Side-chain substitutions in a minibinder directed at Mytilus MtnB

The site on Mytilus MtnB poses a mixed chemical problem: aliphatic and aromatic side chains lie among lysines, glutamates and an arginine, so a binder must cover nonpolar surface while accommodating charges of both signs. All structures and changes in binding described here were computed, and none was measured.

Target sequence: MTGSGGAIGIRRGEEIYITPSGVQKELMEPEDLFVQTIDGKSIATPPAFKKLTQSSCTPLIINSFLKRKGAGAVFHAHNPNAVLISLLYPGKEFRITHQQMIKCTYNWTLGKNNKYFDELVIPIVEGQPEEIDLAPYVAKALEDYPDTSCVIIRRHGMYVVGPTWEKTKLMLESFDYLFHIAMQMKLYGLDPTQPPPESSKS

Starting binder sequence: SSGLSSPAEIERNKRMVFFYIQMIEALPGWSESLEEYLRRIGEAVDAALDDPNATDDDVFAAAKAVLPDDVYAKFYRQAAR

Predicted starting complex, target first:
């Protein structure tokens, strides 16, 4: 899902391991990872002859770790469903409720997953010409939405931050699923924010 | 400064993170069991990396041993591409 255009950052101890720019993940080698501290000290870089460059997503990955204490992973994806949902929701937020997959999304202020009947709110920030230009807007969104594990970038994709790489992978799939469901609901004239109707008693 | 990993730990962690990335990209879509499988795979990879002479094939073999046969077949075909 992250492909060559996305990025993966994983924290181990005081070091963050970040995928290089523009490399297909299945062709990567362990030595291709960039390793740095959260405060920006470079610990390891790939061999010079490979001419690999640091991901342009690095500032956003680092800011996500800073804004979410205890985060173990940050993923960036260019998934079509995030792009399309950002167009269907021209405002600042995506909202959905009463979906089973909401239970797979982590709430950072509660320290546990959201519930089926919660309204999931995901901020949408405007796209920018260069990845580095997104950094202040994504950081601001994470501050303004302290619960969220996800930030949507209009016409671009999303960032997902989780406490472990396992939970972050599950959330990556779960957010993408929820965007797909919401798009299909809107196509069929159903409101993703409307709770299920109450039973008729007639 | 204090608490930084040694160079040997950095190299081991690069390998461990590399295997995590392969699982992130290769494993199929959503399942309620996905987090549990990933956790068990992570434990298997970590254990295999205690042997500094373990090859990547040794580590992948340890990881695939966690998966049910039907999930293993899907995972292995995707990873081989």
């Amino acid at each position: 899902m992250t492909g060559s255009g996305g990025a993966i950052g994983i924290r181990r101890g005081e070091e963050i391991y970040i995928t290089p720019s523009g490399v297909q993940k299945e062709l990567m080698e362990p030595e291709d990872l960039f390793v740095q501290t959260i405060d920006g000290k470079s610990i390891a870089t790939p061999p010079a002859f490979k001419k690999l460059t640091q991901s342009s997503c690095t500032p956003l990955i680092i800011n996500s770790f800073l804004k979410r204490k205890g985060a173990g992973a940050v993923f960036h994806a260019h998934n079509p469903n995030a792009v399309l949902i950002s167009l269907l929701y021209p405002g600042k937020e995506f909202r959905i409720t009463h979906q089973q997959m909401i239970k797979c999304t982590y709430n950072w202020t509660l320290g546990k997953n959201n519930k089926y009947f919660d309204e999931l709110v995901i901020p949408i920030v405007e796209g920018q010409p260069e990845e580095i230009d997104l950094a202040p807007y994504v950081a601001k969104a994470l501050e303004d939405y302290p619960d969220t594990s996800c930030v949507i970038i209009r016409r671009h994709g999303m960032y997902v931050v989780g406490p472990t790489w396992e939970k972050t992978k599950l959330m990556l799939e779960s957010f993408d699923y929820l965007f797909h469901i919401a798009m299909q609901m809107k196509l069929y004239g159903l409101d993703p924010t409307q709770p299920p109707p109450e039973s008729s008693k007639s | 400064s204090s608490g930084l990993s040694s160079p040997a730990e950095i190299e081991r962690n690069k390998r461990m993170v590399f295997f995590y990335i392969q699982m992130i990209e290769a494993l199929p879509g959503w399942s309620e069991s996905l987090e549990e499988y990933l956790r068990r795979i992570g434990e298997a990879v970590d254990a295999a990396l205690d042997d500094p002479n373990a090859t990547d094939d040794d580590v992948f073999a340890a990881a695939k041993a966690v998966l049910p046969d039907d999930v293993y077949a899907k995972f292995y075909r995707q990873a081989a591409r």

The 81-residue binder met the target mainly through its first two helices. Each trial was made on, and compared with, the working design, meaning the best obtained so far.

Trial 1 changed binder loop residue Leu4, which only grazed target Glu14, Glu15, Thr37 and Lys41, to Arg. Affinity was expected to stay about the same, and the substitution was not kept. The arginine lay against target Lys41, where repulsion may have offset any added contact.

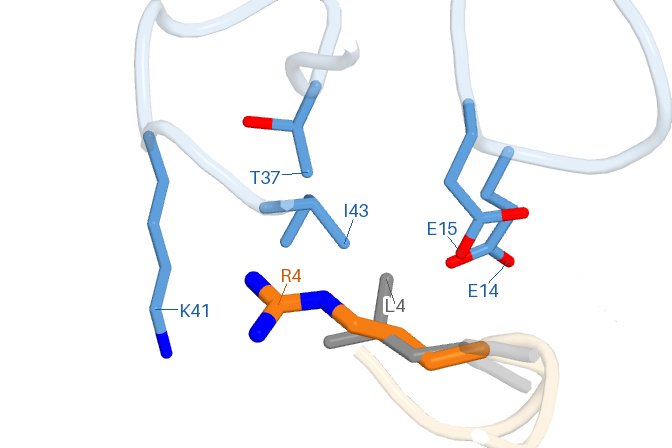
Leu4 to Arg near target Glu14, Glu15 and Lys41, with the old side chain gray, the new one orange and target residues blue. The close-ups each come from a single predicted structure, whose polar contacts are dashed; the description keeps to bonds found in a majority of the models.

In trial 2, binder Pro28, a loop residue without stable target contact, became Asn. This was computed to be favorable and gave a new working design. The asparagine only brushed target Met1 and Glu173, but the backbone of binder Gly29 gained a hydrogen bond to Glu173. Removing the proline ring may have let the loop settle against the target.

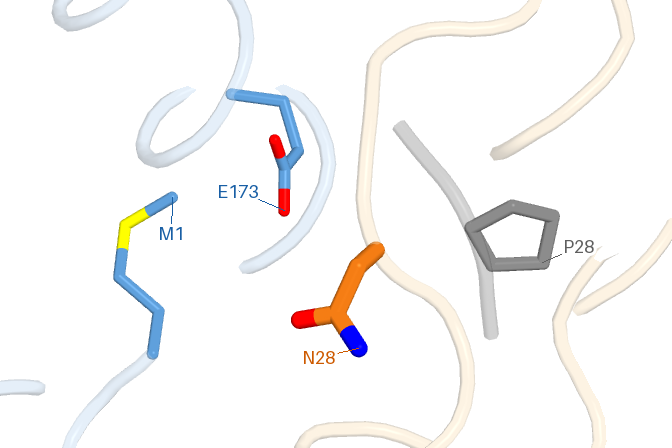
Pro28 to Asn, with target Met1 and Glu173.

Trial 3 combined Asn13 to Met with Trp30 to Arg. Binder Asn13, in helix 1, had contacted target Arg12 and hydrogen-bonded to target Tyr17; binder Trp30, in the following loop, had rested on target Met101, Cys104, Leu170, Glu173 and Ser174. The pair was computed to be roughly neutral and was dropped. Methionine kept the packing without the hydrogen bond, and arginine made little contact. New hydrogen bonds, from binder Tyr20 to target Arg12 and binder Asn28 to the target Met1 backbone, may have compensated.

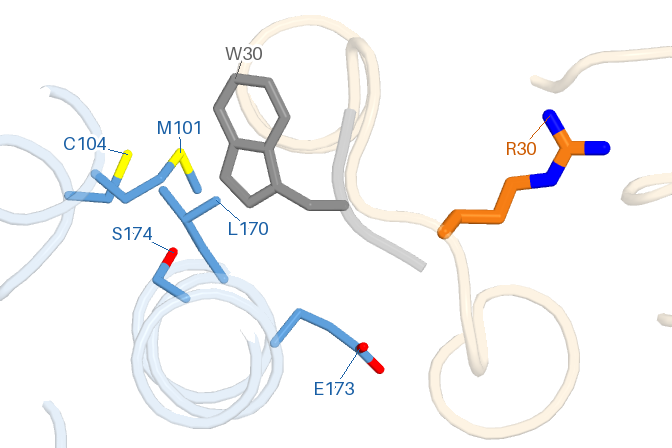
Trp30 to Arg, with target Met101, Cys104, Leu170, Glu173 and Ser174.

Trial 4 tested Asn13 to Gln alone, lengthening the binder amide that bonded to target Tyr17. It was expected to reduce affinity and was rejected. Glutamine bonded to target Arg12 instead, and binder Glu25 lost a hydrogen bond to the target Thr2 backbone. The longer amide may have fitted less well, although the missing Tyr17 bond is an incomplete explanation, since methionine also lacked it.

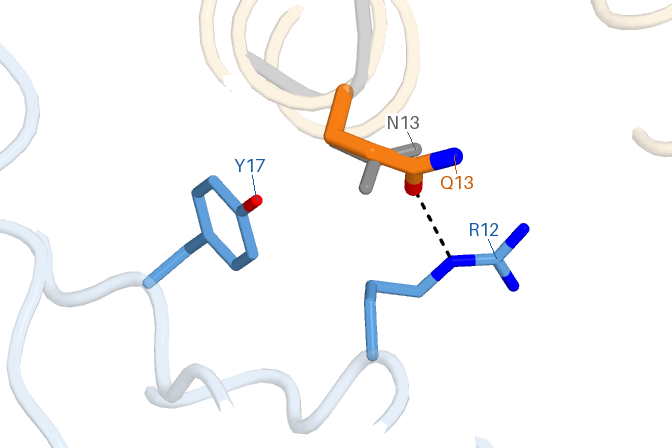
Asn13 to Gln, with target Arg12 and Tyr17.

Trial 5 replaced binder Leu4, loosely placed near target Glu14, Glu15, Thr37 and Lys41, with Lys. No appreciable change in affinity was predicted, and leucine stayed. Like arginine, lysine sat near the positive charge of target Lys41, suggesting that this peripheral position offered a cation little.

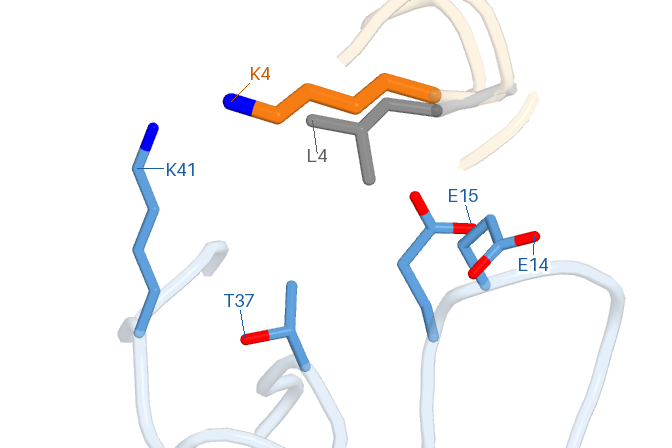
Leu4 to Lys, with target Glu14, Glu15, Thr37 and Lys41.

Trial 6 paired Phe18 to Trp with Gln78 to Met. Binder Phe18, in helix 1, had lain across target Met28, Glu29 and Pro30, while binder Gln78, in helix 4, had no persistent contact. Together they were expected to enhance affinity, and both entered the working design. Tryptophan preserved the packing and added a hydrogen bond, available through its indole NH, to the target Met28 backbone. Methionine reached target Glu26, and binder Asn13 and Tyr20 gained hydrogen bonds to target Arg12. Either substitution could have supplied the benefit.

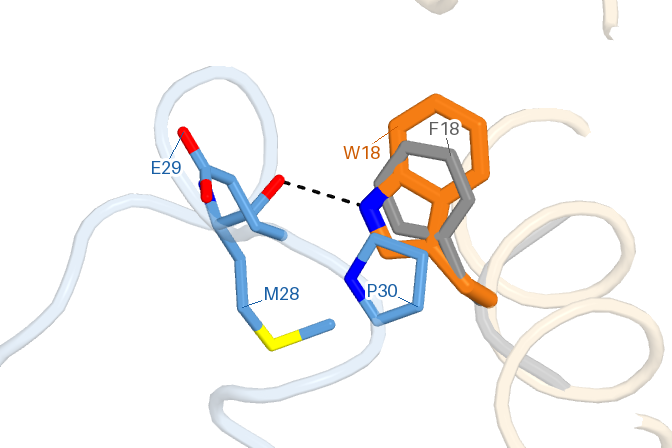
Phe18 to Trp, with target Met28, Glu29 and Pro30.

Trial 7 introduced Asn13 to Gln, Met23 to Phe and Asp56 to Ala. Binder Asn13 now bonded to target Arg12 and Tyr17, whereas Met23 in helix 1 and Asp56 in helix 3 had no stable target contact. The set was computed to be strongly unfavorable and was discarded. Glutamine again missed the Tyr17 bond, the other new residues made no lasting contact, and binder Ile41 left target Trp165. Given trial 4, glutamine probably contributed, but the size of the loss could not be assigned to it.

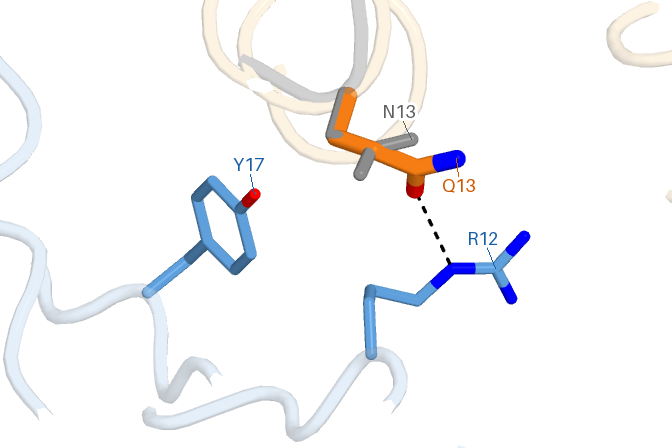
Asn13 to Gln, with target Arg12 and Tyr17.

Trial 8 comprised Leu4 to Val, Ile24 to Met and Glu25 to Ile. Binder Leu4 was peripheral. At the end of helix 1, Ile24 had nestled against target Ile8, Phe75, Trp165 and Lys169, and Glu25 had hydrogen-bonded to target Met1 and Thr2. A reduction in affinity was expected, so none was retained. Valine remained marginal, methionine exchanged target Ile8 for Met1, and isoleucine gave up the glutamate's hydrogen bonds. Binder Asn13, Val17 and Tyr20 also lost interactions with target Arg12. Poorer filling of the nonpolar patch was one possible cause.

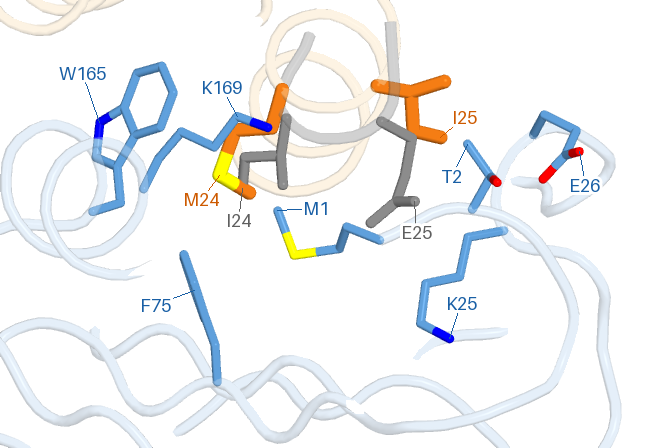
Ile24 to Met and Glu25 to Ile, with target Met1, Thr2, Lys25, Phe75, Trp165 and Lys169.

In trial 9, binder Glu35 in helix 2, which formed a salt bridge with target Lys167 and touched Leu170, became Met. This single substitution was expected to reduce affinity sharply and was rejected. Methionine lay against target Glu166, Lys167 and Leu170, while binder Asn13 and Val17 lost interactions with target Arg12. A nonpolar side chain probably suited this charged surface poorly, though the lost salt bridge need not explain the whole effect.

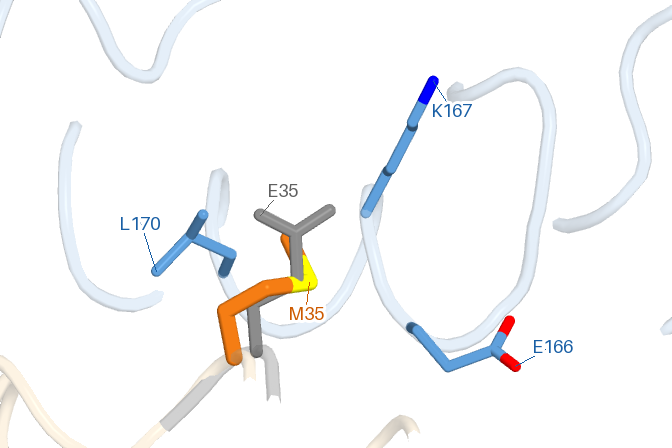
Glu35 to Met, with target Glu166, Lys167 and Leu170.

Trial 10 joined Glu25 to Arg with Leu27 to Glu. Binder Glu25 had bonded to target Met1 and Thr2, and the backbone of binder loop residue Leu27 to target Lys169. The computed effect was strongly unfavorable, and the working design stood. Arginine formed a salt bridge with target Glu26, but the earlier hydrogen bonds at both positions disappeared, and the new glutamate only skimmed target Thr2. Displacement of the loop may have outweighed the new charge pair; neither substitution was isolated.

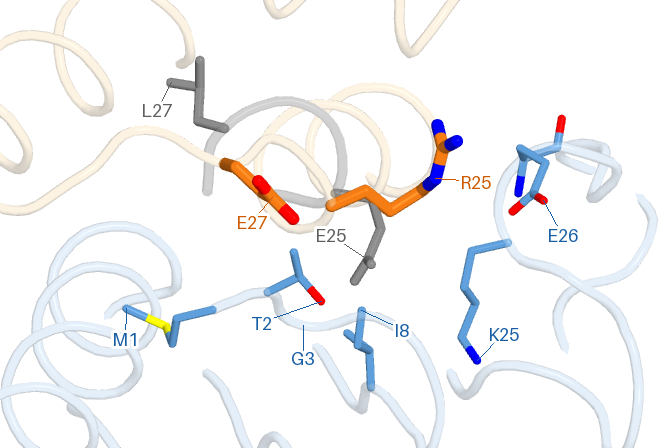
Glu25 to Arg and Leu27 to Glu, with target Met1, Thr2, Lys25 and Glu26.

Trial 11 combined Asn13 to Met, Val17 to Phe and Trp30 to Arg. Binder Asn13 had bonded to target Arg12 and Tyr17, Val17 in helix 1 had fitted among target Ile10, Arg12, Tyr17 and Leu33, and Trp30 had covered target Met101, Cys104 and Glu173. A large reduction in affinity was expected, and all were dropped. Methionine lacked the hydrogen bonds, phenylalanine missed target Leu33, and arginine had no stable contact. Because the other substitutions had been neutral together in trial 3, an oversized ring at position 17 was the likeliest cause, although the working design had since changed.

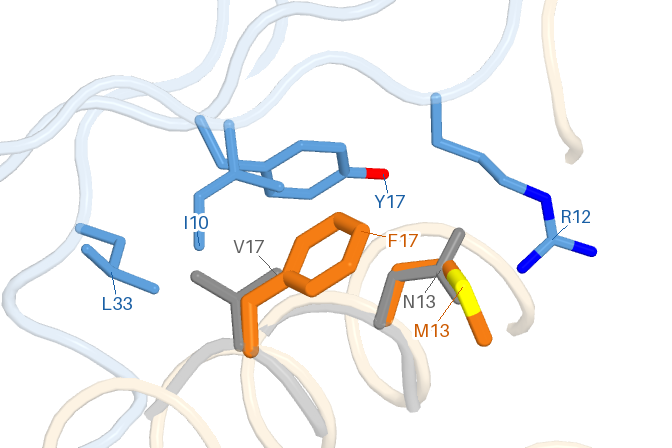
Val17 to Phe and Asn13 to Met, with target Ile10, Arg12, Tyr17 and Leu33.

Trial 12 changed binder Glu11, a helix 1 residue without persistent target contact, to Ala. The substitution was computed to be essentially neutral and was not adopted. Alanine also stayed clear of the target, consistent with a position outside the interface.

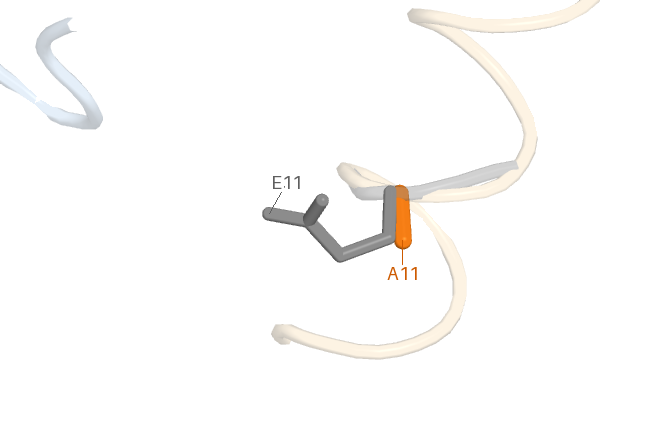
Glu11 to Ala, with no target residue close enough to be drawn.

Trial 13 made the substitutions Met16 to Arg, Met23 to Phe and Ile41 to Phe. In binder helix 1, Met16 had grazed target Arg12 and Met23 had no stable contact; Ile41 in helix 2 had touched target Trp165. The combination was expected to enhance affinity and became the working design. Both phenylalanines met target Trp165, and binder Leu38 gained contact with target Leu170. Aromatic packing plausibly outweighed the new arginine's proximity to target Arg12 and the loss of the binder Glu35 salt bridge. No substitution could be credited alone, and Phe23 had not reached Trp165 in trial 7.

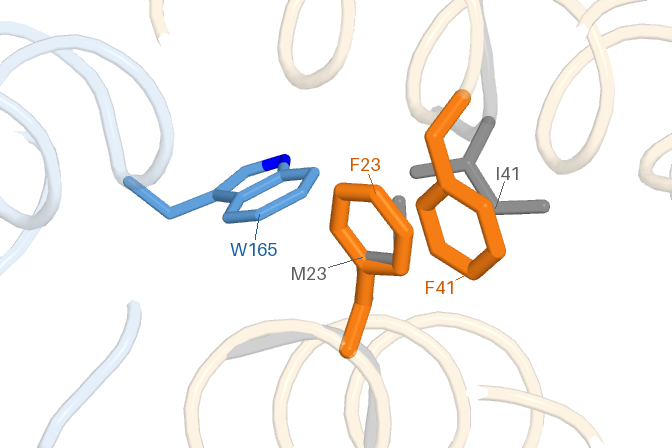
Ile41 to Phe and Met23 to Phe, with target Trp165.

Trial 14 reversed a charge with Glu25 to Lys. The binder glutamate had hydrogen-bonded to target Met1, Thr2 and Gly3 and lain against target Lys25. Predicted affinity was little changed, and glutamate was retained. Lysine bonded instead to the backbone of target Lys25. The bonds to the target's N-terminus thus appeared replaceable, making their loss a doubtful explanation for trials 8 and 10.

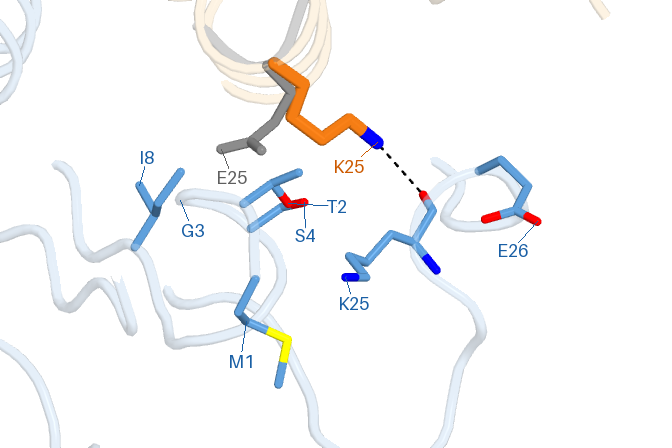
Glu25 to Lys, with target Met1, Thr2, Gly3, Lys25 and Glu26.

Trial 15 paired Ile24 to Pro with Leu38 to Gln. Binder Ile24 had occupied the patch formed by target Ile8, Phe75, Trp165 and Lys169, and Leu38 in helix 2 had contacted target Trp165, Glu166, Lys169 and Leu170. The pair was computed to be highly unfavorable and was rejected. Proline only brushed target Lys169, and glutamine kept only target Glu166. Lost nonpolar packing, perhaps with distortion of helix 1 by proline, probably outweighed new bonds from the binder backbone to target Lys169.

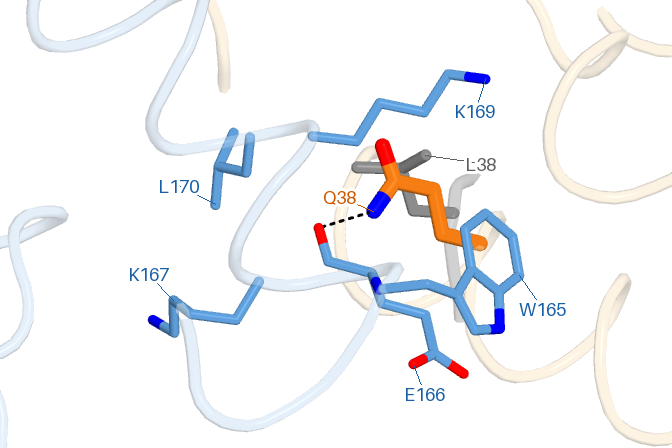
Leu38 to Gln, with target Trp165, Glu166, Lys167, Lys169 and Leu170.

The best design was that of trial 13, carrying Met16 to Arg, Phe18 to Trp, Met23 to Phe, Pro28 to Asn, Ile41 to Phe and Gln78 to Met. Its interface was confidently modelled, and it was expected to have much higher affinity than the starting binder.

Final binder sequence: SSGLSSPAEIERNKRRVWFYIQFIEALNGWSESLEEYLRRFGEAVDAALDDPNATDDDVFAAAKAVLPDDVYAKFYRMAAR

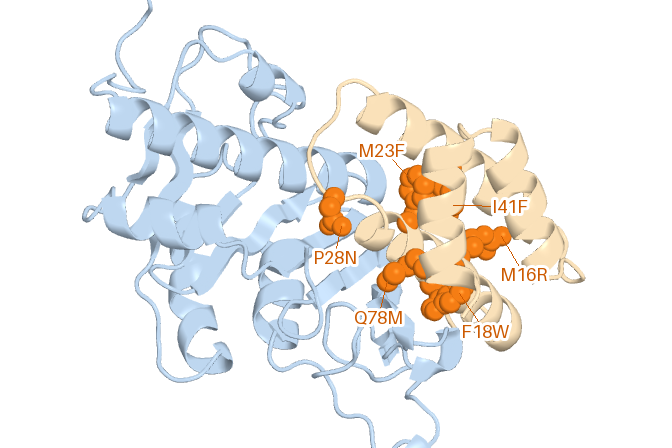
The final complex, with the target pale blue, the binder pale orange and side chains that differ from the start as orange spheres.

Overall, the predictions favored nonpolar coverage around target Trp165, with aliphatic residues at binder positions 24 and 38 and aromatic rings at 23 and 41. Along helix 1, they favored a compact Val17, with Tyr20 and Ile21 covering target Ile10 and Ile8, and Trp18 against target Met28 to Pro30, supported by Met78 near target Glu26. Much of this evidence came from grouped substitutions. Single substitutions supported a short amide at binder position 13, asparagine over proline at 28, and glutamate over methionine at 35, while positions 4, 11 and 25 tolerated some change. The predictions argued against Gln13 and Met35 and, less certainly, against a bulky ring at 17, glutamate at 27, proline at 24 and a polar side chain at 38.